Fitting an antibody to an iclR-type helix-turn-helix domain

How can a binder cover greasy helical side chains while satisfying the charged groups and exposed backbone beside them? That is the problem posed by this site on an HTH iclR-type domain-containing protein from Myxococcota. All structures and binding outcomes here are computed, not measured.

Target sequence: MTTHKRTTSEEAIALLGSVHELSRANLPIDLGVLAGRLGWGVGRVIRVLSHLEKKGLADRGRCRLSLAGLAVATMLEASRATAAA

Starting antibody Fv: VH: DVQLQESGPSLVKPSQTLSLTCSVTGDSISNQLWSWIRKFPGNRLEYMGYVILEILSGYNPSLKSRISITRDTSKNQYYLDLNSVTTEDTATYYCANLANGYWGQGTLVTVSA VL: DIVLTQSPATLSVTPGNSVSLSCRASQSVKGYLHWYQQKSHESPRLLIKAASTRVSGIPSRFSGSGSGTDFTLSINSVETEDFGMYFCQQRDDYLGTFGGGTKLEIK

Modelled complex:
């Protein structure tokens, strides 16, 4: 029997960052767009988005980050760009 | 001023878990992303991973099955656990906040029978 | 996974001459590419952030260029304190992958 992990932290971070990037750019955010940007099937996007929602970081129905999700995404971007404080 | 200080054992036996602590002073860890990096005896740097919040971490795929990075906001500390070490894990380990350019001084961990 | 390939592995130079160090990514990292210097027994020192922005306090002889997959660190008129290891790091996927490094040594 093969046991498969459902959602990794790496997947959660990637999706959270992708939603944030699109939101900041005022670009459309939907399952198909996210799937295209991440190189995932739509089912994988749904699974990971549901995982984020369970952790309080996203609103699955609206394809949006929660307030907490936005705070996390902001911290990720600060680290990504090596922004001065 | 913000300071990062690594602490933990300098010698670990093969197959054991390497556990390190980074103590942060001068800033709270709760609003930032915190990383572990290591330098091998050949001057090669390896990004090991990060933690953000209590439950979100990102790990180098080469370490994914063996690594855990966690934090304790009440102690203003974050931690590295690396399971099933071998002599290949001998390295100088750094804690870092890359967004702000903060690094610890590094701690040499030797894995030897 | 994003792989960064630095070349050359070792670069020998006479002080006063200029050099260029290459970093190539296996896929676009946009502008999220950073350059570090590491001297013996020291922690890495950030030189250039976001491909081309020199960090405050870094001498103007250091400059960075490039975007996407191909990046260059240039050092004009190398000084004796510049010898050591140089690493590129990408942050596009929120991991901090490092290249293998270039050793800059005296010719």
């Amino acid at each position: 029997m093969t046991t498969h992990k459902r959602t990794t932290s790496e997947e959660a971070i990637a999706l959270l960052g992708s939603v944030h990037e699109l939101s900041r750019a005022n670009l459309p955010i939907d399952l198909g767009v996210l799937a295209g940007r991440l190189g995932w099937g739509v089912g994988r996007v749904i699974r990971v988005l549901s995982h984020l929602e369970k952790k309080g970081l996203a609103d699955r129905g609206r394809c949006r980050l929660s307030l907490a999700g936005l705070a996390v995404a902001t911290m990720l971007e600060a680290s990504r760009a090596t922004a001065a404080a | 001023d913000v300071q990062l200080q690594e602490s933990g054992p300098s010698l670990v036996k093969p197959s054991q878990t390497l556990s390190l602590t980074c103590s942060v002073t001068g800033d709270s860890i709760s609003n930032q992303l915190w990383s572990w990096i290591r330098k091998f005896p050949g001057n090669r740097l390896e990004y090991m991973g990060y933690v953000i919040l209590e439950i979100l971490s990102g790990y180098n795929p080469s370490l994914k099955s063996r690594i855990s990075i966690t934090r304790d906001t009440s102690k203003n500390q974050y931690y590295l656990d690396l399971n099933s070490v071998t002599t290949e894990d001998t390295a100088t380990y750094y804690c870092a906040n890359l967004a702000n350019g903060y690094w610890g001084q590094g701690t040499l961990v030797t894995v030897s029978a | 996974d994003i792989v960064l390939t630095q070349s050359p592995a070792t670069l020998s130079v006479t002080p006063g001459n200029s050099v260029s160090l290459s970093c190539r990514a296996s896929q676009s990292v946009k502008g999220y590419l950073h350059w570090y210097q590491q001297k013996s027994h020291e922690s890495p020192r950030l030189l250039i952030k976001a491909a081309s922005t020199r960090v405050s306090g870094i001498p103007s002889r250091f400059s960075g260029s490039g975007s996407g997959t191909d990046f260059t660190l240039s050092i004009n008129s190398v000084e004796t304190e510049d010898f050591g290891m140089y690493f590129c790091q990408q942050r596009d996927d929120y991991l901090g992958t490092f290249g293998g490094g270039t050793k800059l040594e005296i010719k």

Binder residues are marked HC (heavy chain) or LC (light chain) and numbered sequentially along each chain; unmarked residues belong to the target. The starting antibody is the first working design.

1. What does HC Ala99Ile do in CDR-H3? The design ranks lower. Isoleucine touches the same Ala78 and Ser79 as alanine, while HC Leu33 loses its contact with Ser79. The branched side chain may crowd its neighbor without finding new surface.

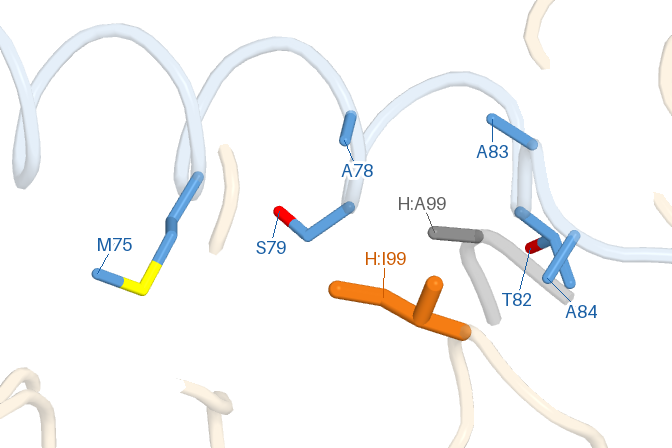
HC Ala99Ile near Ala78 and Ser79, with the old side chain gray, the new one orange and target residues blue. Dashes in these pictures mark polar contacts in a single prediction; some don't hold up in repeat predictions, and the text doesn't count them.

2. What if HC Ala99Ile comes with HC Gln32Asn, HC Glu54Ala and LC Asp92Tyr? The modelled interface improves, and this becomes the working design. HC Ile99 now reaches Met75. In CDR-L3, LC Tyr92 trades a salt bridge to Arg80 for packing against it, keeping the backbone hydrogen bond. HC position 32 still only grazes Met75, and HC position 54 makes no lasting contact. Context evidently matters for the isoleucine, but no single swap can take the credit.

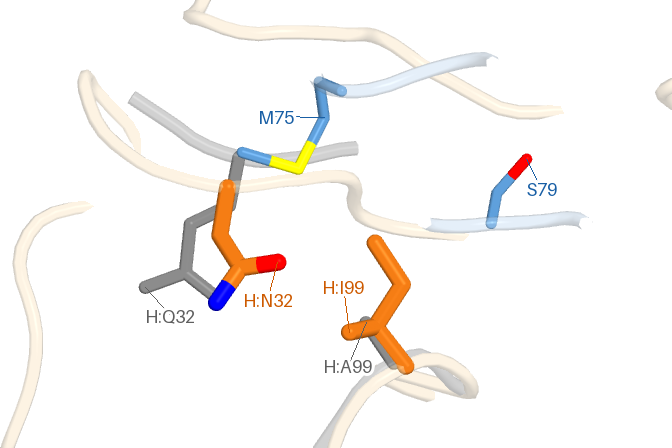
HC Ala99Ile and HC Gln32Asn with Met75 and Ser79, the old binder overlaid on the new pose.

3. Does HC Leu33Met matter in CDR-H1? The ranking holds about steady, so the working design stays. Leucine only brushes Met75 and Ser79; flexible methionine settles against Ser79, apparently too small a gain to register.

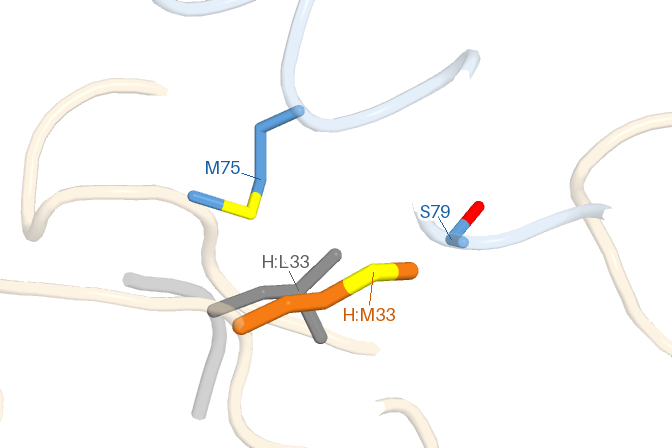
HC Leu33Met beside Met75 and Ser79.

4. How does HC Leu33Met fare alongside HC Ile55Asp and HC Ser57Thr? Together they are predicted to boost binding, and all three enter the working design. In CDR-H2, HC Asp55 gives up isoleucine's packing on Leu57 and Val72, while HC Thr57 hydrogen-bonds to Ser9 through backbone and side chain, where serine hardly reached. Since methionine alone changed little, the CDR-H2 pair probably contributes, perhaps by anchoring the loop at Ser9.

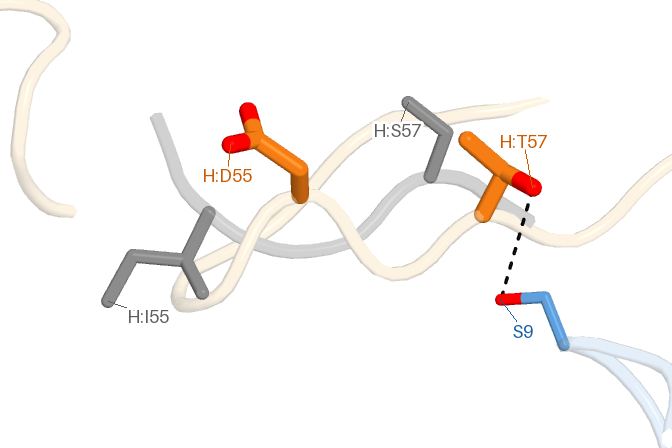
HC Ile55Asp and HC Ser57Thr with Ser9, the old binder overlaid on the new pose.

5. What follows from HC Tyr59Phe in CDR-H2? Predicted binding is about the same, and tyrosine stays. The backbone hydrogen bond to Glu10 fades to a light touch, while HC Ala54 gains one to Lys55. The hydroxyl seems dispensable.

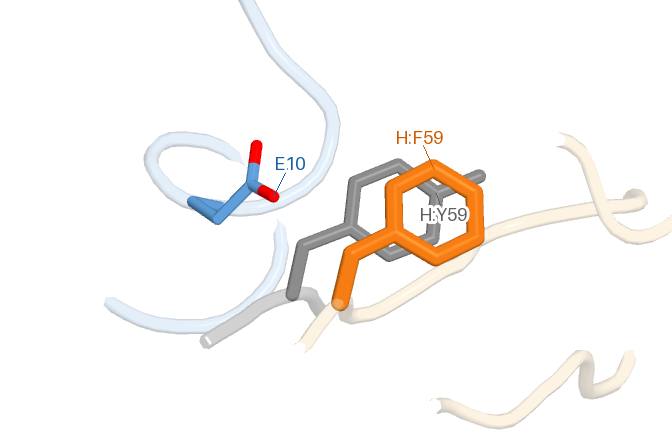
HC Tyr59Phe next to Glu10.

6. What about removing a CDR-L3 charge with LC Asp93Gln? The design ranks about level and is not adopted. Neither side chain holds a contact with the target, which probably explains the indifference.

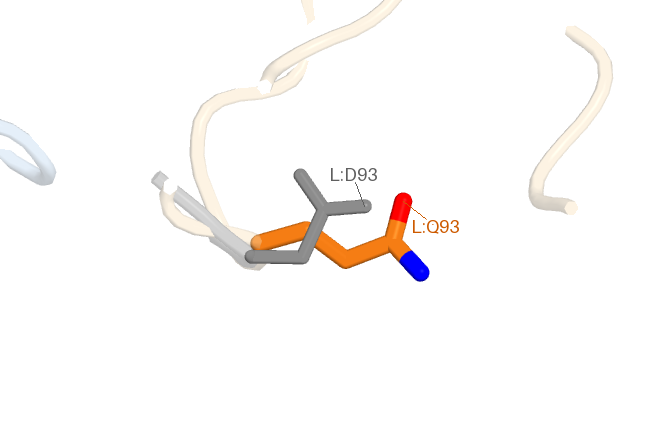
LC Asp93Gln in an overlay of the two designs, with no target residue close enough to draw.

7. How do HC Leu53Phe, LC Tyr32Ile and LC Tyr92Phe fare together? The modelled interface deteriorates sharply. In CDR-H2, HC Phe53 adds Ala68 and Met75 to leucine's contacts with Ala71 and Val72. However, LC Ile32 in CDR-L1 cannot make tyrosine's hydrogen bond to Glu77, and LC Phe92 stops packing on Arg80. The light-chain losses may outweigh the added hydrophobic contact, or the new ring may itself fit poorly.

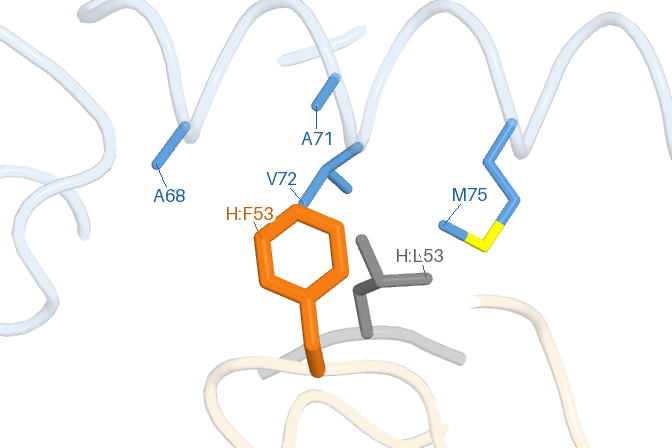
HC Leu53Phe among Ala68, Ala71, Val72 and Met75.

8. What comes of HC Ile52Asp with LC Tyr92Ile and LC Tyr94Trp? By the model, this design is far less likely to bind, and it has no reliable placement. In the working design, HC Ile52 of CDR-H2 covers Met75 and Leu76, LC Tyr92 lies against Arg80, and LC Tyr94 spans Ile13, Leu76 and Arg80. Burying a carboxylate on a greasy patch should be costly, though either light-chain swap could share the blame.

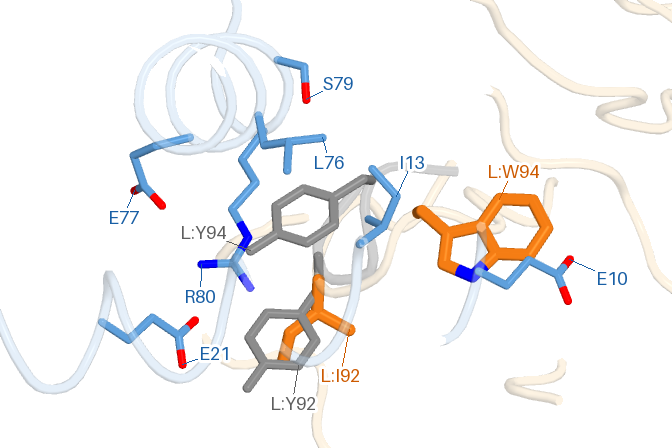
LC Tyr94Trp and LC Tyr92Ile laid onto the earlier pose, near Ile13, Leu76 and Arg80.

9. What does HC Leu53Pro do to CDR-H2? It ranks higher and becomes the working design. Contact shifts from Ala71 and Val72 to Val72 and Met75. Nearby, HC Met33 gains Met75, HC Ile52 gains Ile13, and the HC Ala54 backbone bonds to Lys55, although HC Tyr50 leaves Leu76 and HC Tyr59 loses its bond to Glu10. Proline is compact and restricts the backbone, so it plausibly holds the loop in a shape that suits these helices.

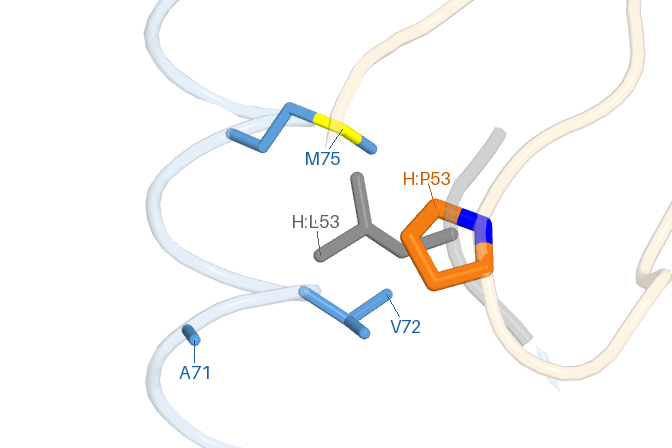
HC Leu53Pro beside Ala71, Val72 and Met75.

10. Does HC Gly101Asn make a difference in CDR-H3? The modelled interface is essentially unchanged, and glycine stays. Both residues merely skim Thr82, so the added amide seems to find no partner.

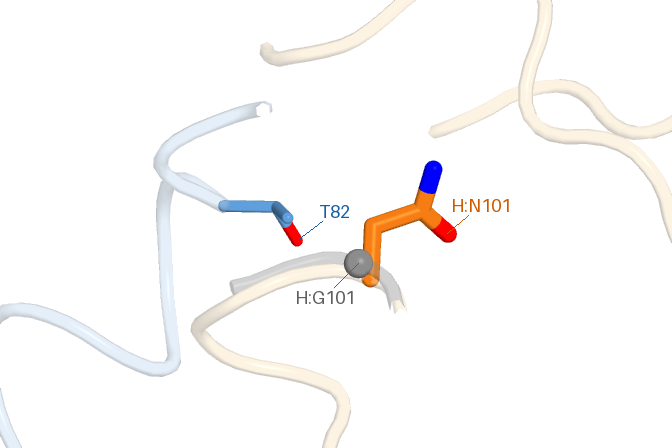
HC Gly101Asn near Thr82.

11. Where do HC Leu56Ile, LC Tyr92Trp and LC Tyr94Arg lead? They are predicted to diminish binding greatly. In CDR-H2, HC Leu56 nestles among Ser9, Ala12, Ile13 and Lys55; isoleucine, branching nearer the backbone, keeps only Ile13. LC Arg94 scarcely reaches Ile13 and loses Leu76 and Arg80, whereas LC Trp92 preserves its contacts. Lost packing at HC position 56 and LC position 94 is the likeliest cause.

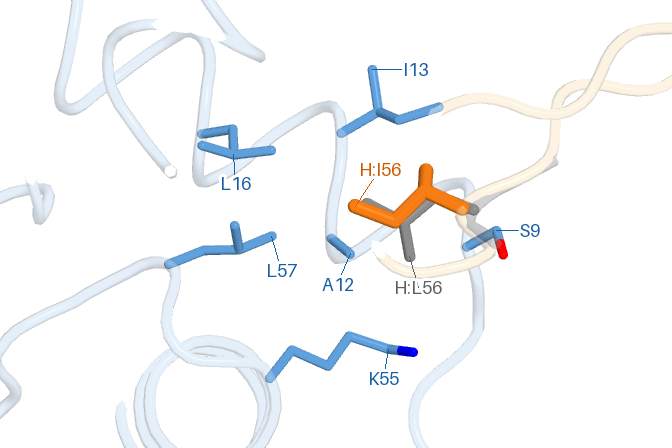
HC Leu56Ile among Ser9, Ala12, Ile13 and Lys55.

12. What does LC Ser52Thr change in CDR-L2? The ranking barely moves, and serine remains. Neither residue engages the target, leaving the extra methyl group little to do.

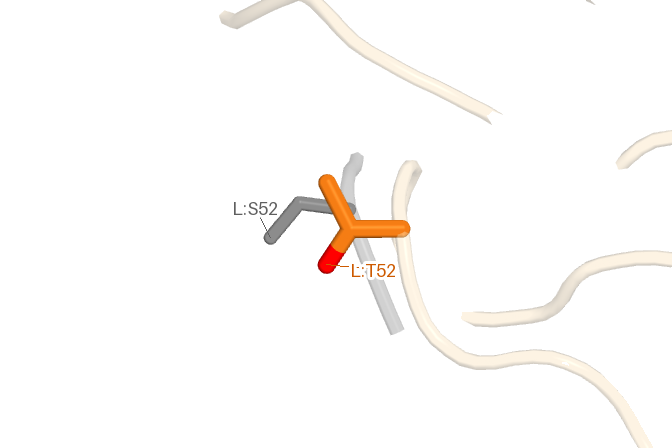
LC Ser52Thr, with no target residue within drawing range.

13. How does LC Lys30Gly affect CDR-L1? By the model, binding is about as likely as before, so lysine stays. It sat near the like-charged Arg80 at the start, but now has no steady contact, and neither does glycine. There is apparently little repulsion to relieve.

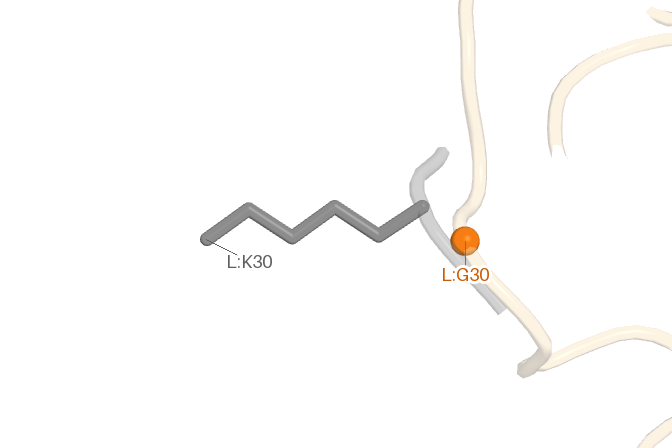
LC Lys30Gly, with no target residue near enough to show.

14. What happens with HC Pro53Phe, HC Ile99Leu and LC Lys49Ser? The design ranks lower. HC Phe53 adds Ala71, but HC Ile52 loses Ile13. HC Leu99 exchanges Met75 for Ala78 while keeping Ser79 and the backbone bond to Ala83. In the framework, LC Ser49 seems too short to replace lysine's hydrogen bond to the Thr82 backbone. Any of these could hurt; as in design 7, broader contact from phenylalanine does not ensure a better result.

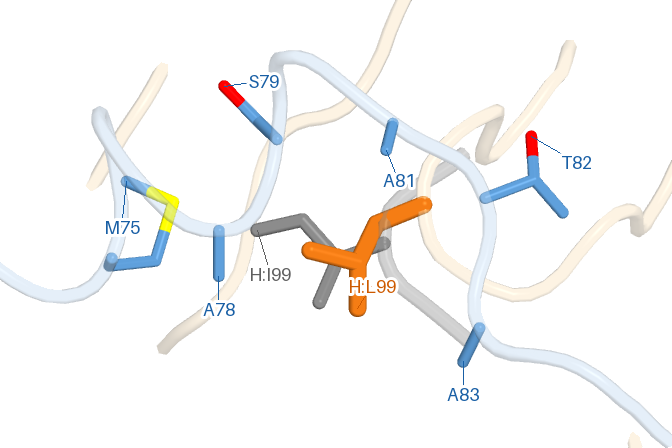
HC Ile99Leu near Met75, Ala78, Ser79 and Ala83.

15. What is the effect of HC Pro53Arg, HC Leu56Trp and HC Asn100Thr? The design ranks far lower, and the model cannot place it with confidence. Arginine would bring charge to proline's seat on Val72 and Met75, and tryptophan may overfill leucine's niche by Ala12 and Ile13. HC Asn100 in CDR-H3 only grazed Ala83, making its swap a weaker suspect.

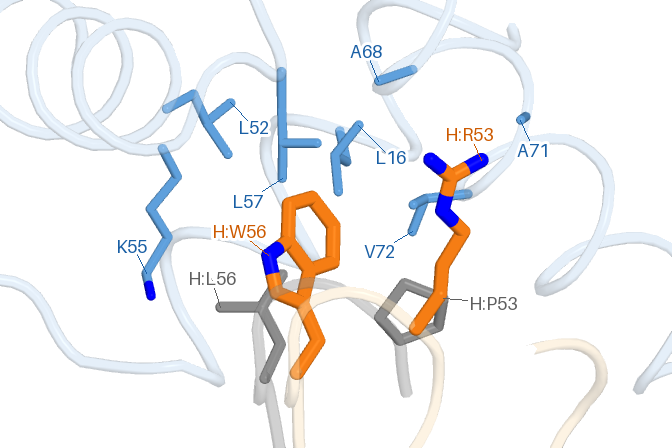
HC Leu56Trp and HC Pro53Arg laid onto the earlier pose, near Lys55, Leu57 and Val72.

16. How about HC Asn31Leu, LC Lys49Val and LC Arg91Thr? Predicted binding falls steeply, with no dependable pose. In the working design, LC Lys49 and CDR-L3's LC Arg91 both hydrogen-bond to Thr82, and the arginine also packs on Arg80. Shorter replacements probably cannot reach. HC Asn31 in CDR-H1 has only a faint contact with Met75 to lose, though its swap cannot be cleared.

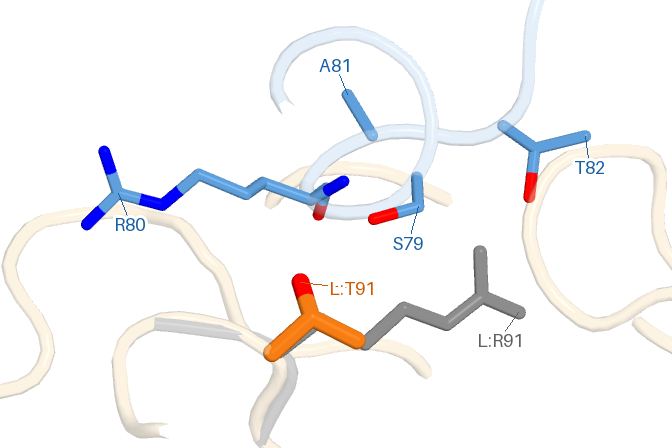
LC Arg91Thr laid onto the earlier pose, near Arg80 and Thr82.

17. What does LC Asp93Gln do now that HC Pro53 is present? Again the ranking is about the same, and aspartate stays. The position still lacks a steady target contact with either residue.

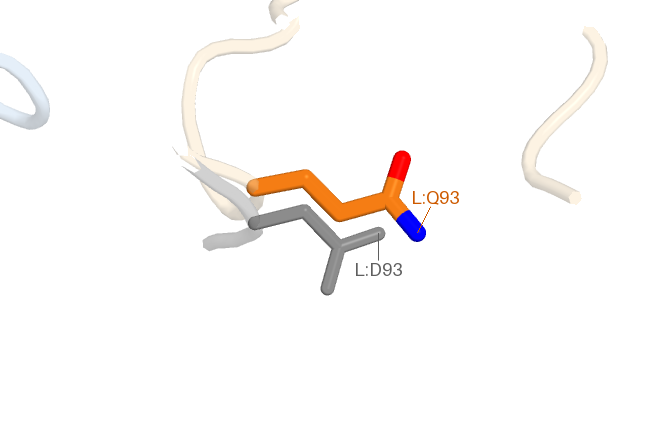
LC Asp93Gln, with no target residue close enough to appear.

18. What results from HC Met33Phe, HC Leu98Phe and LC Tyr94Glu? The modelled interface deteriorates badly. HC Phe33 adds Leu76 to its contacts, but CDR-H3 loses backbone bonds from HC position 98 to Thr82 and from HC Ile99 to Ala83. LC Glu94 abandons tyrosine's packing and sits near the like-charged Glu10. Both repulsion and a loosened hold on the target's tail are plausible causes.

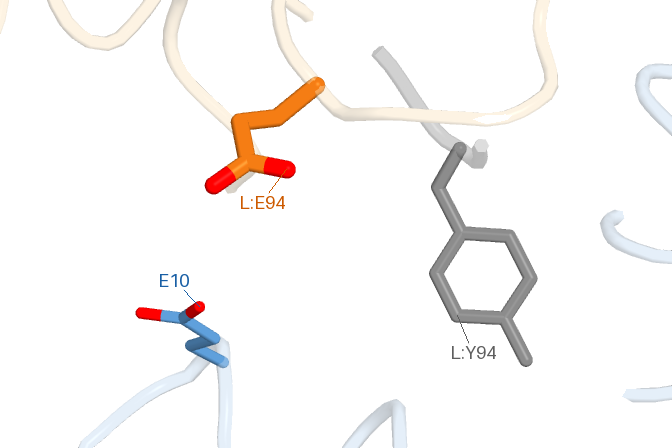
LC Tyr94Glu near Glu10, the old binder overlaid on the new pose.

The best overall is design 9, which ranks far above the start and has a confidently predicted interface. It carries HC Gln32Asn, HC Leu33Met, HC Leu53Pro, HC Glu54Ala, HC Ile55Asp, HC Ser57Thr, HC Ala99Ile and LC Asp92Tyr.

Its sequence: VH: DVQLQESGPSLVKPSQTLSLTCSVTGDSISNNMWSWIRKFPGNRLEYMGYVIPADLTGYNPSLKSRISITRDTSKNQYYLDLNSVTTEDTATYYCANLINGYWGQGTLVTVSA VL: DIVLTQSPATLSVTPGNSVSLSCRASQSVKGYLHWYQQKSHESPRLLIKAASTRVSGIPSRFSGSGSGTDFTLSINSVETEDFGMYFCQQRYDYLGTFGGGTKLEIK

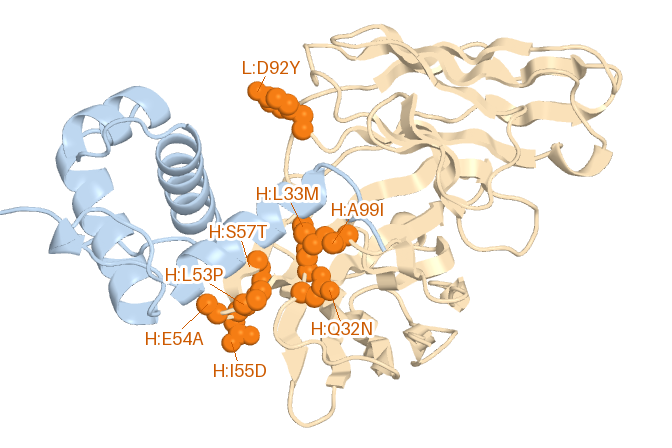
The whole final complex, target pale blue and binder pale orange, with side chains that differ from the start as orange spheres.

What does this target want? On Ile13, Val72, Met75 and Leu76, the predictions favor nonpolar side chains of modest size: HC Ile52, HC Leu56, HC Met33, HC Ile99 (in the right context) and especially HC Pro53, the one swap that helps alone. Around Arg80 they favor tyrosines at LC positions 32, 92 and 94, the first also bonding to Glu77. Polar contacts secure the edges: HC Thr57 with Ser9, HC Lys64 with Glu10, LC His34 with the Arg80 backbone, the long LC Lys49 and LC Arg91 with Thr82, and the CDR-H3 backbone with Thr82 and Ala83.

The predictions disfavor charge at HC positions 52 and 53 or LC position 94, large rings at HC positions 53, 56 and 98, and shortening the side chains that reach Thr82. These warnings come from combined swaps, so individual blame remains uncertain. The swaps tried at positions out of contact with the target make little predicted difference on their own.